The binder covers a surface of strands, loops and short helical stretches, rich in lysine and arginine, on a treble clef zinc finger domain-containing protein from a Candidatus Bathyarchaeota archaeon. Every structure and binding effect described here is computed rather than measured.

Target sequence: MAILLRKNQTRTWNGCSITDTSRRRVGSLADRNPELAKEWHPIKNGDLTPAQVTPGSGKKVWWRCSRGHEWEAMVKSRTRGTGCPYCYRERRQRRN

Starting design, a 64-residue minibinder and the first lead: SEAEDFVDDVIDQVRMADPGASRASIRRYARDYLDDLQRQHGANALGFSANQWEEMRDMVRARL

Here is the predicted structure of the unmutated complex.
């Protein structure tokens, strides 16, 4: 005998499935990963912008770091945590 | 797979950053990079399981 005699009234509308295609802009790289969007190459990606890709996109695009290095990498690799390979190389070499 | 795509992209980036490096140097660089990423993000780093991290290291050894 459940103590829950009556369900919470906030769910009486039930199955209102909210599929909102307008949320694609909300789900973009620019929206979800603004720090990555700051490294989007300003010129080499042409008309493609960080508002037009998702964080999981397999598109290989151009990036530019705060030190001016330029490289290509998949959007999803950047989202997972890869950074500028030139900066990493420089830090790694200095430790040797 | 997502792990394969990630490793391939990492290898491409490493090669781009040092286009004259030997294959052995590229292998060490890629391995060090994967190790550093896992260390920085902890267990199950970047959404990959411990097994997936080991597979990615094996892929570096096999491809380089």
């Amino acid at each position: 005998m459940a103590i829950l005699l009556r369900k919470n009234q906030t769910r009486t509308w039930n199955g209102c499935s909210i599929t909102d295609t307008s949320r694609r802009r909300v789900g973009s790289l620019a929206d979800r990963n603004p720090e990555l969007a700051k490294e989007w190459h300003p010129i080499k990606n042409g008309d493609l912008t960080p508002a037009q890709v998702t964080p999981g996109s397999g598109k290989k695009v151009w990036w530019r770091c705060s030190r001016g290095h330029e490289w290509e990498a998949m959007v999803k690799s950047r989202t997972r945590g890869t950074g500028c390979p030139y900066c990493y190389r420089e830090r790694r070499q200095r430790r040797n | 797979s997502e792990a394969e795509d990630f490793v391939d992209d990492v290898i491409d980036q490493v090669r781009m950053a040092d286009p004259g490096a030997s294959r052995a140097s590229i292998r060490r660089y890629a391995r060090d990079y994967l190790d550093d990423l896992q260390r920085q993000h902890g267990a199950n780093a970047l959404g990959f399981s411990a097994n997936q991290w080991e597979e990615m290291r094996d892929m570096v050894r096999a491809r380089l």

The binder's first helix lies along the target's K60, W71 to S77 and P85, while its second helix faces Y88, R92 and R95. Below, K60 and all residues numbered 71 or higher belong to the target, and the rest belong to the binder. Each trial is made from the current lead and compared with it.

Q: What does L37→F do in the binder's second helix?

A: It is predicted to diminish binding. Leucine only grazes the target's G81 and T82, whereas phenylalanine rests against G81. Elsewhere, E2 and D5 lose their salt bridges to K76, and F6 leaves S77. The larger ring may nudge the first helix out of place.

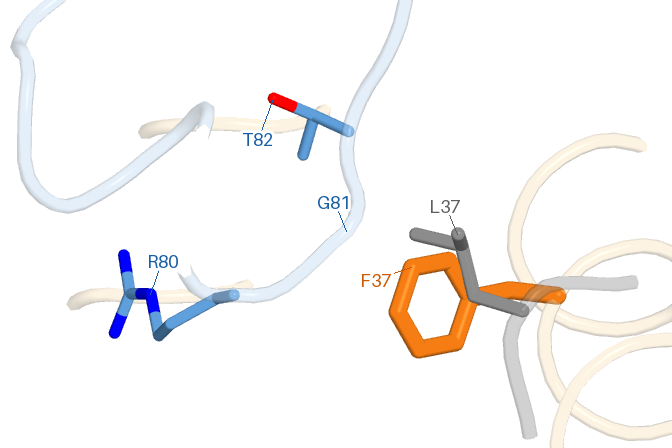
L37→F beside the target's R80, G81 and T82, with the old side chain in gray, the new one in orange and target residues in blue. Only one of the repeated predictions is pictured each time, with dashes for its possible hydrogen bonds; the text counts only contacts that most of the models share.

Q: How does M16→A/M59→F/R61→D fare?

A: This variant is expected to be a weaker binder. M16, in the first helix, lies against W71 and E72 and hydrogen-bonds to Y86 through its backbone. Alanine keeps only a faint contact with Y86. Positions 59 and 61, in the third helix, have no lasting target contact before or after. Shortening residue 16 is the likeliest cause, though the trial does not isolate it.

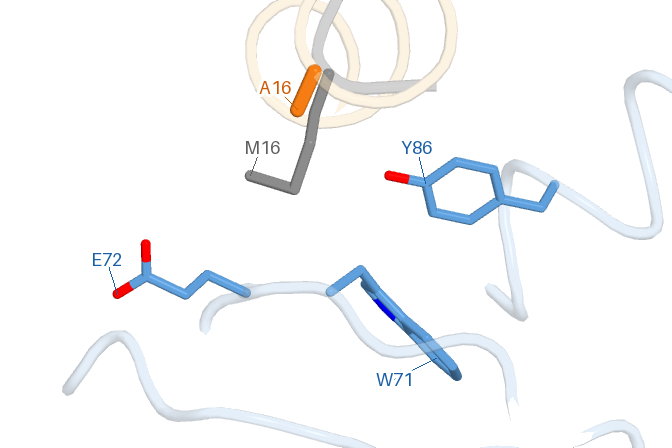
M16→A with the target's W71, E72 and Y86.

Q: What about D32→I, in the second helix?

A: It is expected to hurt. Aspartate forms a salt bridge with R92 and a backbone hydrogen bond to Y88, while isoleucine merely brushes these residues. D36 picks up a salt bridge to R92, but Y29 loses its hydrogen bond to the P85 backbone. A neighbouring acid apparently cannot make up for the change.

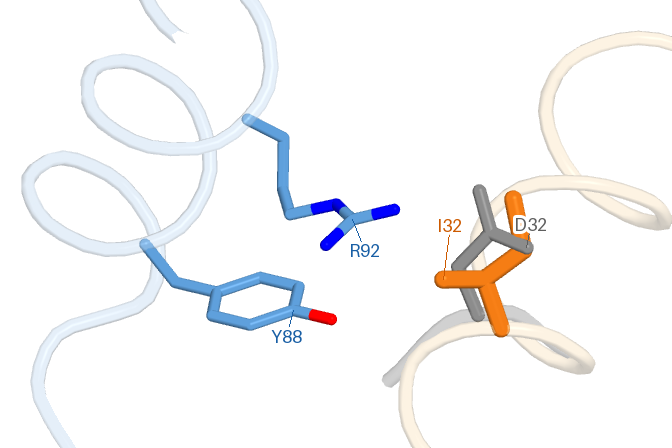
D32→I with the target's Y88 and R92.

Q: What follows from D9→L, in the middle of the first helix?

A: The mutation is predicted to be strongly deleterious. D9 pairs with K60, sits against A73 and M74, and hydrogen-bonds to S77 and the M74 backbone. With leucine, the binder cannot be placed reliably on the target. Leucine is similar in shape but has no charge or hydrogen-bonding atoms in its side chain, which suggests that this polar network anchors the helix.

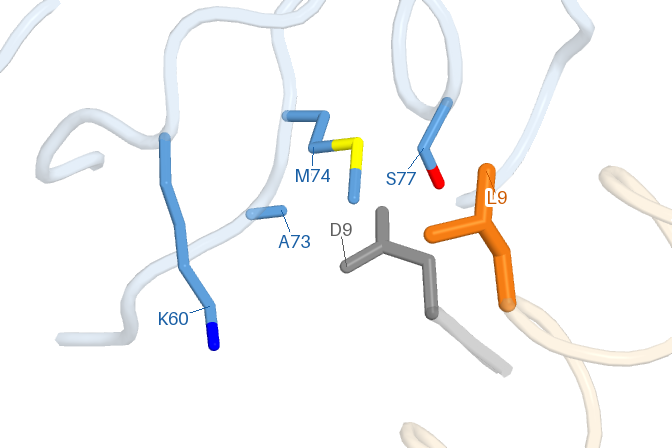
D9→L with the target's K60, A73, M74 and S77.

Q: What is the effect of Q13→N, one turn along?

A: The result is expected to be a much weaker binder. Glutamine nestles among W71, A73 and P85, and the asparagine variant has no dependable bound structure. The amide is retained on a chain one carbon shorter, so reach probably matters here.

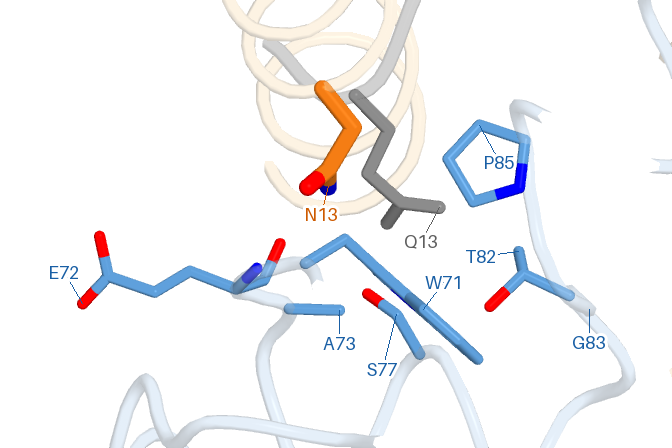
Q13→N laid onto the earlier design's pose, with the target's W71, E72, A73, S77, T82, G83 and P85.

Q: And D36→E, in the second helix?

A: This is predicted to diminish binding. Aspartate hydrogen-bonds to Y88 and forms a salt bridge with R95. Glutamate still leans on Y88 but makes neither polar interaction. The charge is unchanged, so the extra carbon seems to carry the carboxylate away from its partners.

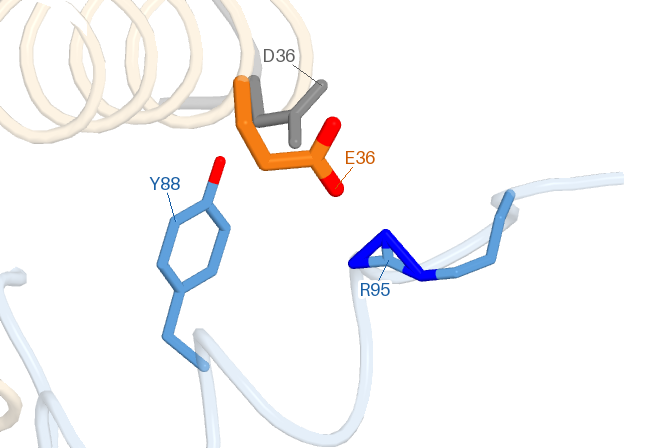
D36→E with the target's Y88 and R95.

Q: How does Q13→F compare with the current lead?

A: It is expected to hurt severely. Glutamine's fit against W71, A73 and P85 gives way to an uncertain binding mode. A rigid ring may be too bulky for the space. Taken with asparagine, this points to a site that is particular about size and shape.

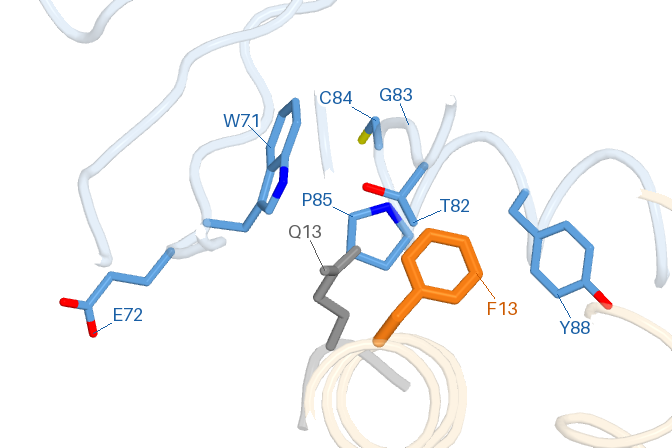
Q13→F with the target's W71, E72, T82, G83, C84, P85 and Y88.

Q: What happens with E2→R, at the start of the first helix?

A: The change is predicted to be deleterious. Glutamate forms salt bridges with K76 and R80, whereas arginine brings its own positive charge close to R80. Trading attraction for repulsion is the probable explanation.

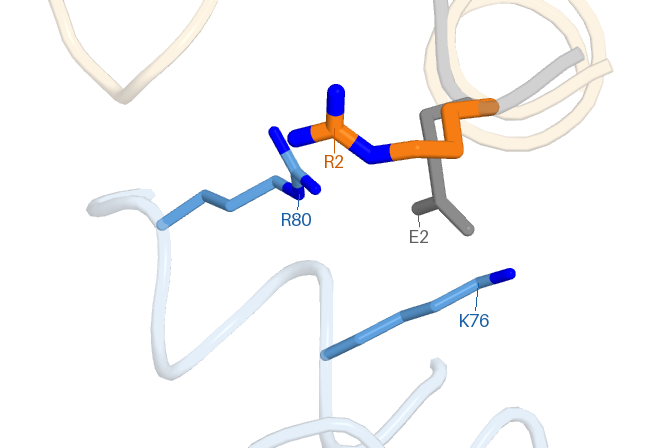
E2→R with the target's K76 and R80.

Q: What does D9→Y do?

A: It is predicted to diminish binding sharply. No trustworthy complex emerges to replace the one in which D9 engages K60, M74 and S77. Tyrosine can hydrogen-bond, but it is uncharged and far larger. As with leucine, the inference is that this site needs a compact acid.

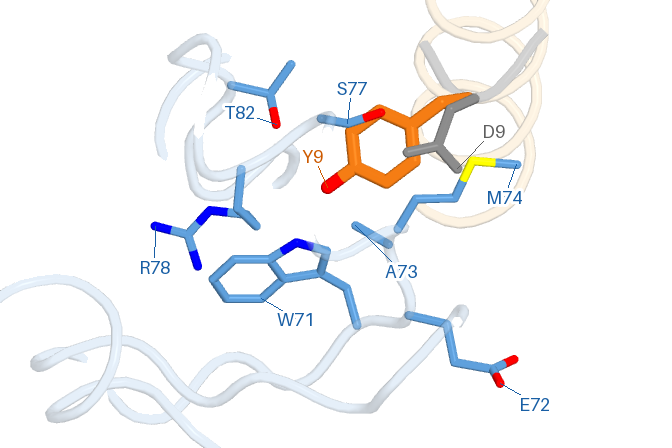
D9→Y laid onto the earlier design's pose, with the target's W71, E72, A73, M74, S77, R78 and T82.

Q: Where does D5→Y, in the first helix, leave the design?

A: The design is expected to be a weaker binder. Aspartate lies against K76 and forms a salt bridge with it. Tyrosine stays on K76, reaches M74 and hydrogen-bonds to R80, but gives up the charge pair. On this basic patch, the salt bridge appears to be worth more than the broader contact.

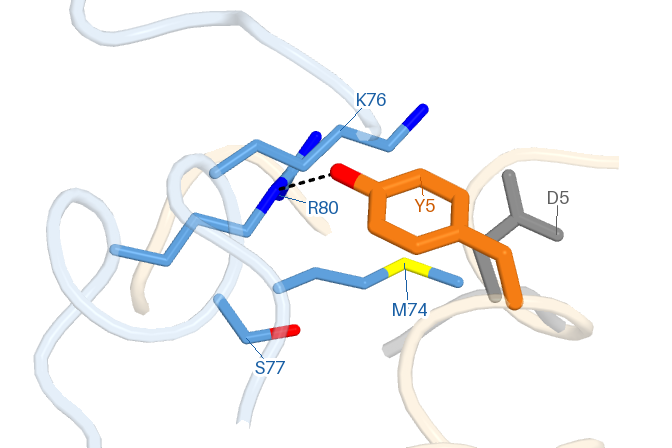
D5→Y with the target's M74, K76, S77 and R80.

Q: What comes of D32→M?

A: It is expected to hurt. Methionine preserves the backbone hydrogen bond to Y88 and the contact with R92, losing only the salt bridge. Isoleucine also removes that bridge, so the negative charge is probably what this position contributes.

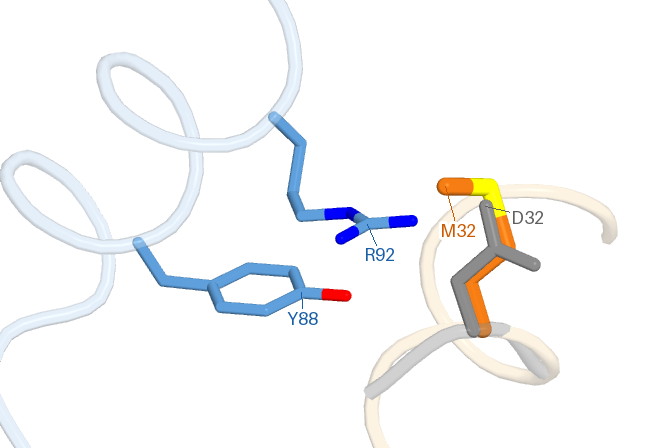
D32→M with the target's Y88 and R92.

Q: How does E2→P/A17→Q/D36→Y turn out?

A: The combination is predicted to be highly deleterious, and its position on the target is unresolved. It removes the acids that pair with K76 and R80 at one end of the site and R95 at the other. It also enlarges A17, which ends the first helix and tucks against P85 and Y86. Lost charge and crowding could both contribute, and no single mutation can be blamed.

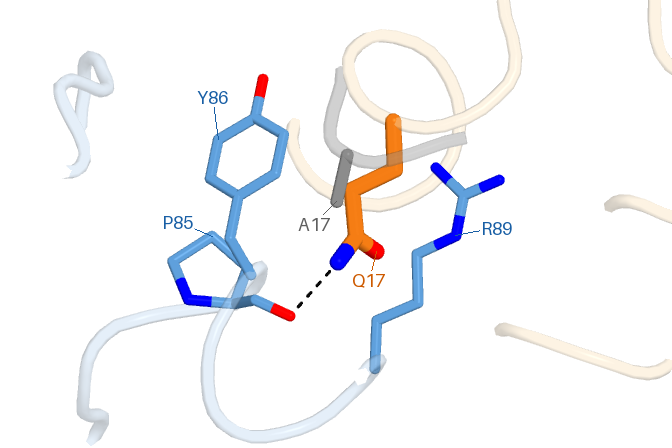
A17→Q with the target's P85, Y86 and R89.

Q: What about M16→I?

A: This variant is expected to be a far weaker binder. Isoleucine touches Y86, but methionine's contacts with W71 and E72 and the backbone hydrogen bond are gone. Along the same helix, F6 parts from S77, D9 from K60 and Q13 from A73. A shorter side chain that branches next to the backbone may unseat the whole helix.

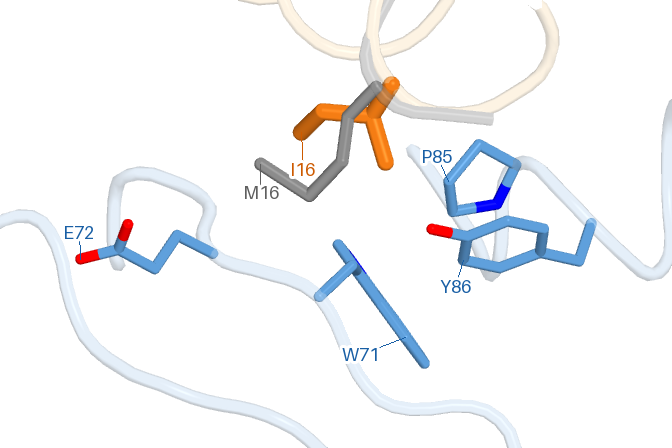
M16→I with the target's W71, E72, P85 and Y86.

Q: What is the effect of L46→G, in the loop after the second helix?

A: It is predicted to boost binding, and the variant becomes the current lead. Glycine gives up leucine's side-chain contact with R80 but keeps the backbone hydrogen bond to it, and L37 now settles against T82. A smaller, more flexible residue may let this part of the binder sit closer.

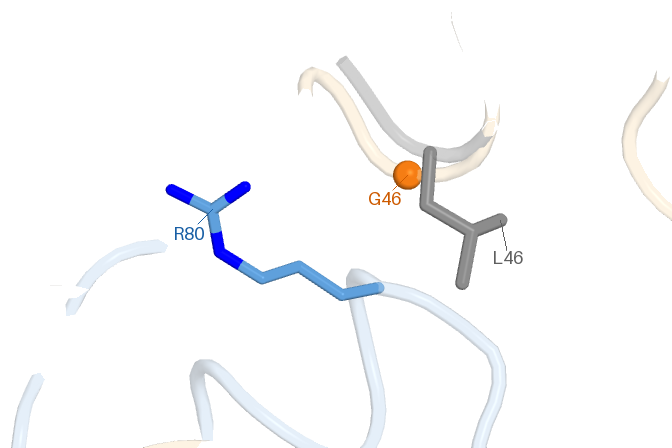
L46→G with the target's R80.

Q: How does M16→Q fare?

A: It is expected to help, and is carried forward alongside G46. In the current lead, methionine contacts W71 and makes the backbone hydrogen bond to Y86. Glutamine keeps both, lies against E72 and hydrogen-bonds to the E72 backbone. It has the reach that alanine and isoleucine lack, and its amide plausibly suits the polar edge of the target's strand.

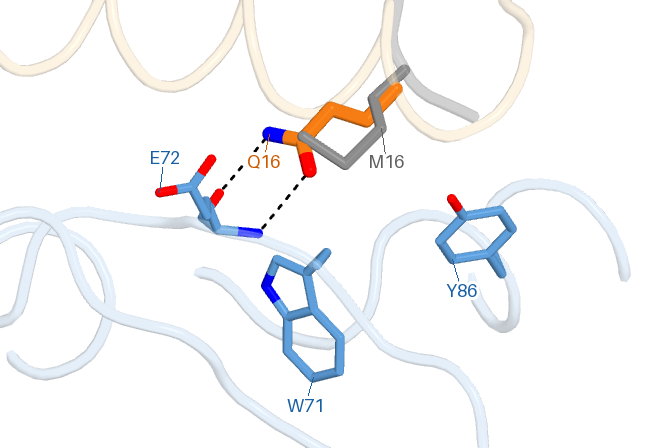
M16→Q with the target's W71, E72 and Y86.

Q: What does H41→K do, at the end of the second helix?

A: It is predicted to be neutral, so histidine stays. H41 rests on G81, while lysine finds no consistent partner. That contact seems to count for little in this design.

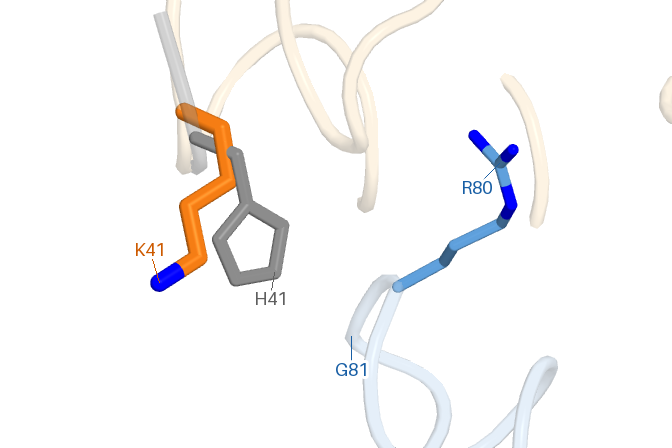
H41→K with the target's R80 and G81.

Q: And Q40→E, next door?

A: Binding is expected to be essentially unchanged, and the current lead is kept. Neither residue makes lasting contact with the target. R28 moves away from the like-charged R92, with no evident benefit. Extra negative charge does not seem to be enough without a partner.

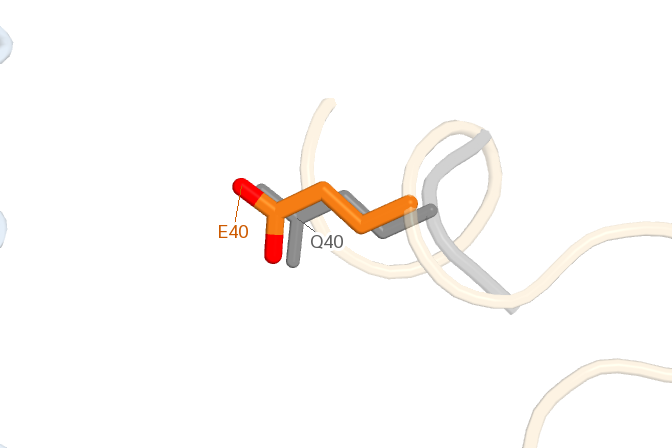
Q40→E, with no target residue near enough to be drawn.

Q: What happens with D18→V/D35→S/Q40→E?

A: The set is predicted to be beneficial, and all three mutations are kept. In the loop after the first helix, V18 stays against R89 without aspartate's salt bridge. Positions 35 and 40, in the second helix, remain off the interface. H41 gains a hydrogen bond to the G81 backbone and R28 moves away from R92, while D32 loses its backbone hydrogen bond to Y88. Since Q40→E alone is neutral, the gain probably involves D18→V or D35→S, but the contacts do not clearly explain it.

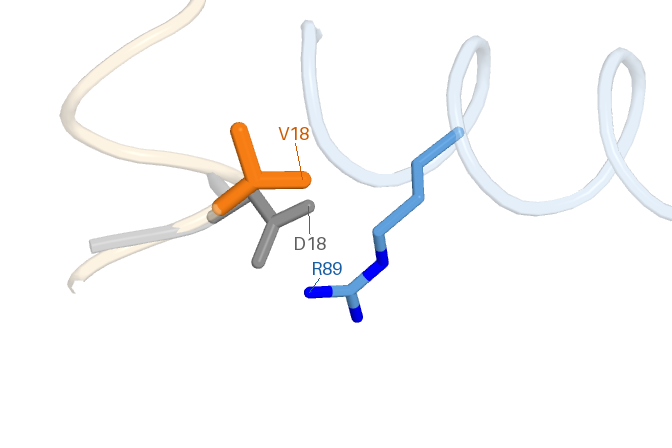
D18→V with the target's R89.

The best design overall carries M16→Q/D18→V/D35→S/Q40→E/L46→G. It is expected to be a much stronger binder than the starting design, and its interface is modelled with confidence.

Final sequence: SEAEDFVDDVIDQVRQAVPGASRASIRRYARDYLSDLQREHGANAGGFSANQWEEMRDMVRARL

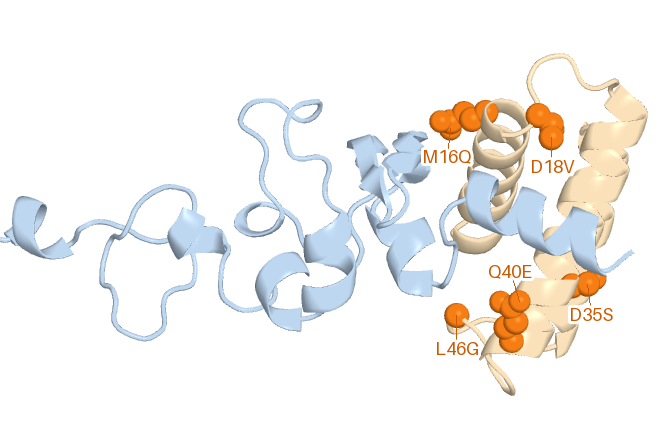
The whole final complex, with the target in pale blue, the binder in pale orange and the side chains that differ from the start as orange spheres.

On this target, the predictions favor a first helix anchored by aspartate at position 9, facing K60, M74 and S77, and by glutamine at 13, among W71, A73 and P85. Position 16 does best with a long, flexible side chain, preferably glutamine, which can hydrogen-bond to the E72 backbone. Acids are favored at 2 and 5 opposite K76, at 32 opposite R92, and at 36, where the shorter aspartate engages Y88 and R95. Glycine suits the loop at 46, whose backbone meets R80. F6, Y29, Y33 and F48 supply aromatic contacts, though none is varied here.

The predictions argue against hydrophobic or aromatic replacements for those acids, positive charge at 2, a shorter or bulkier residue at 13, isoleucine at 16 and phenylalanine at 37. Not every salt bridge appears necessary, since the best design does without the one between position 18 and R89.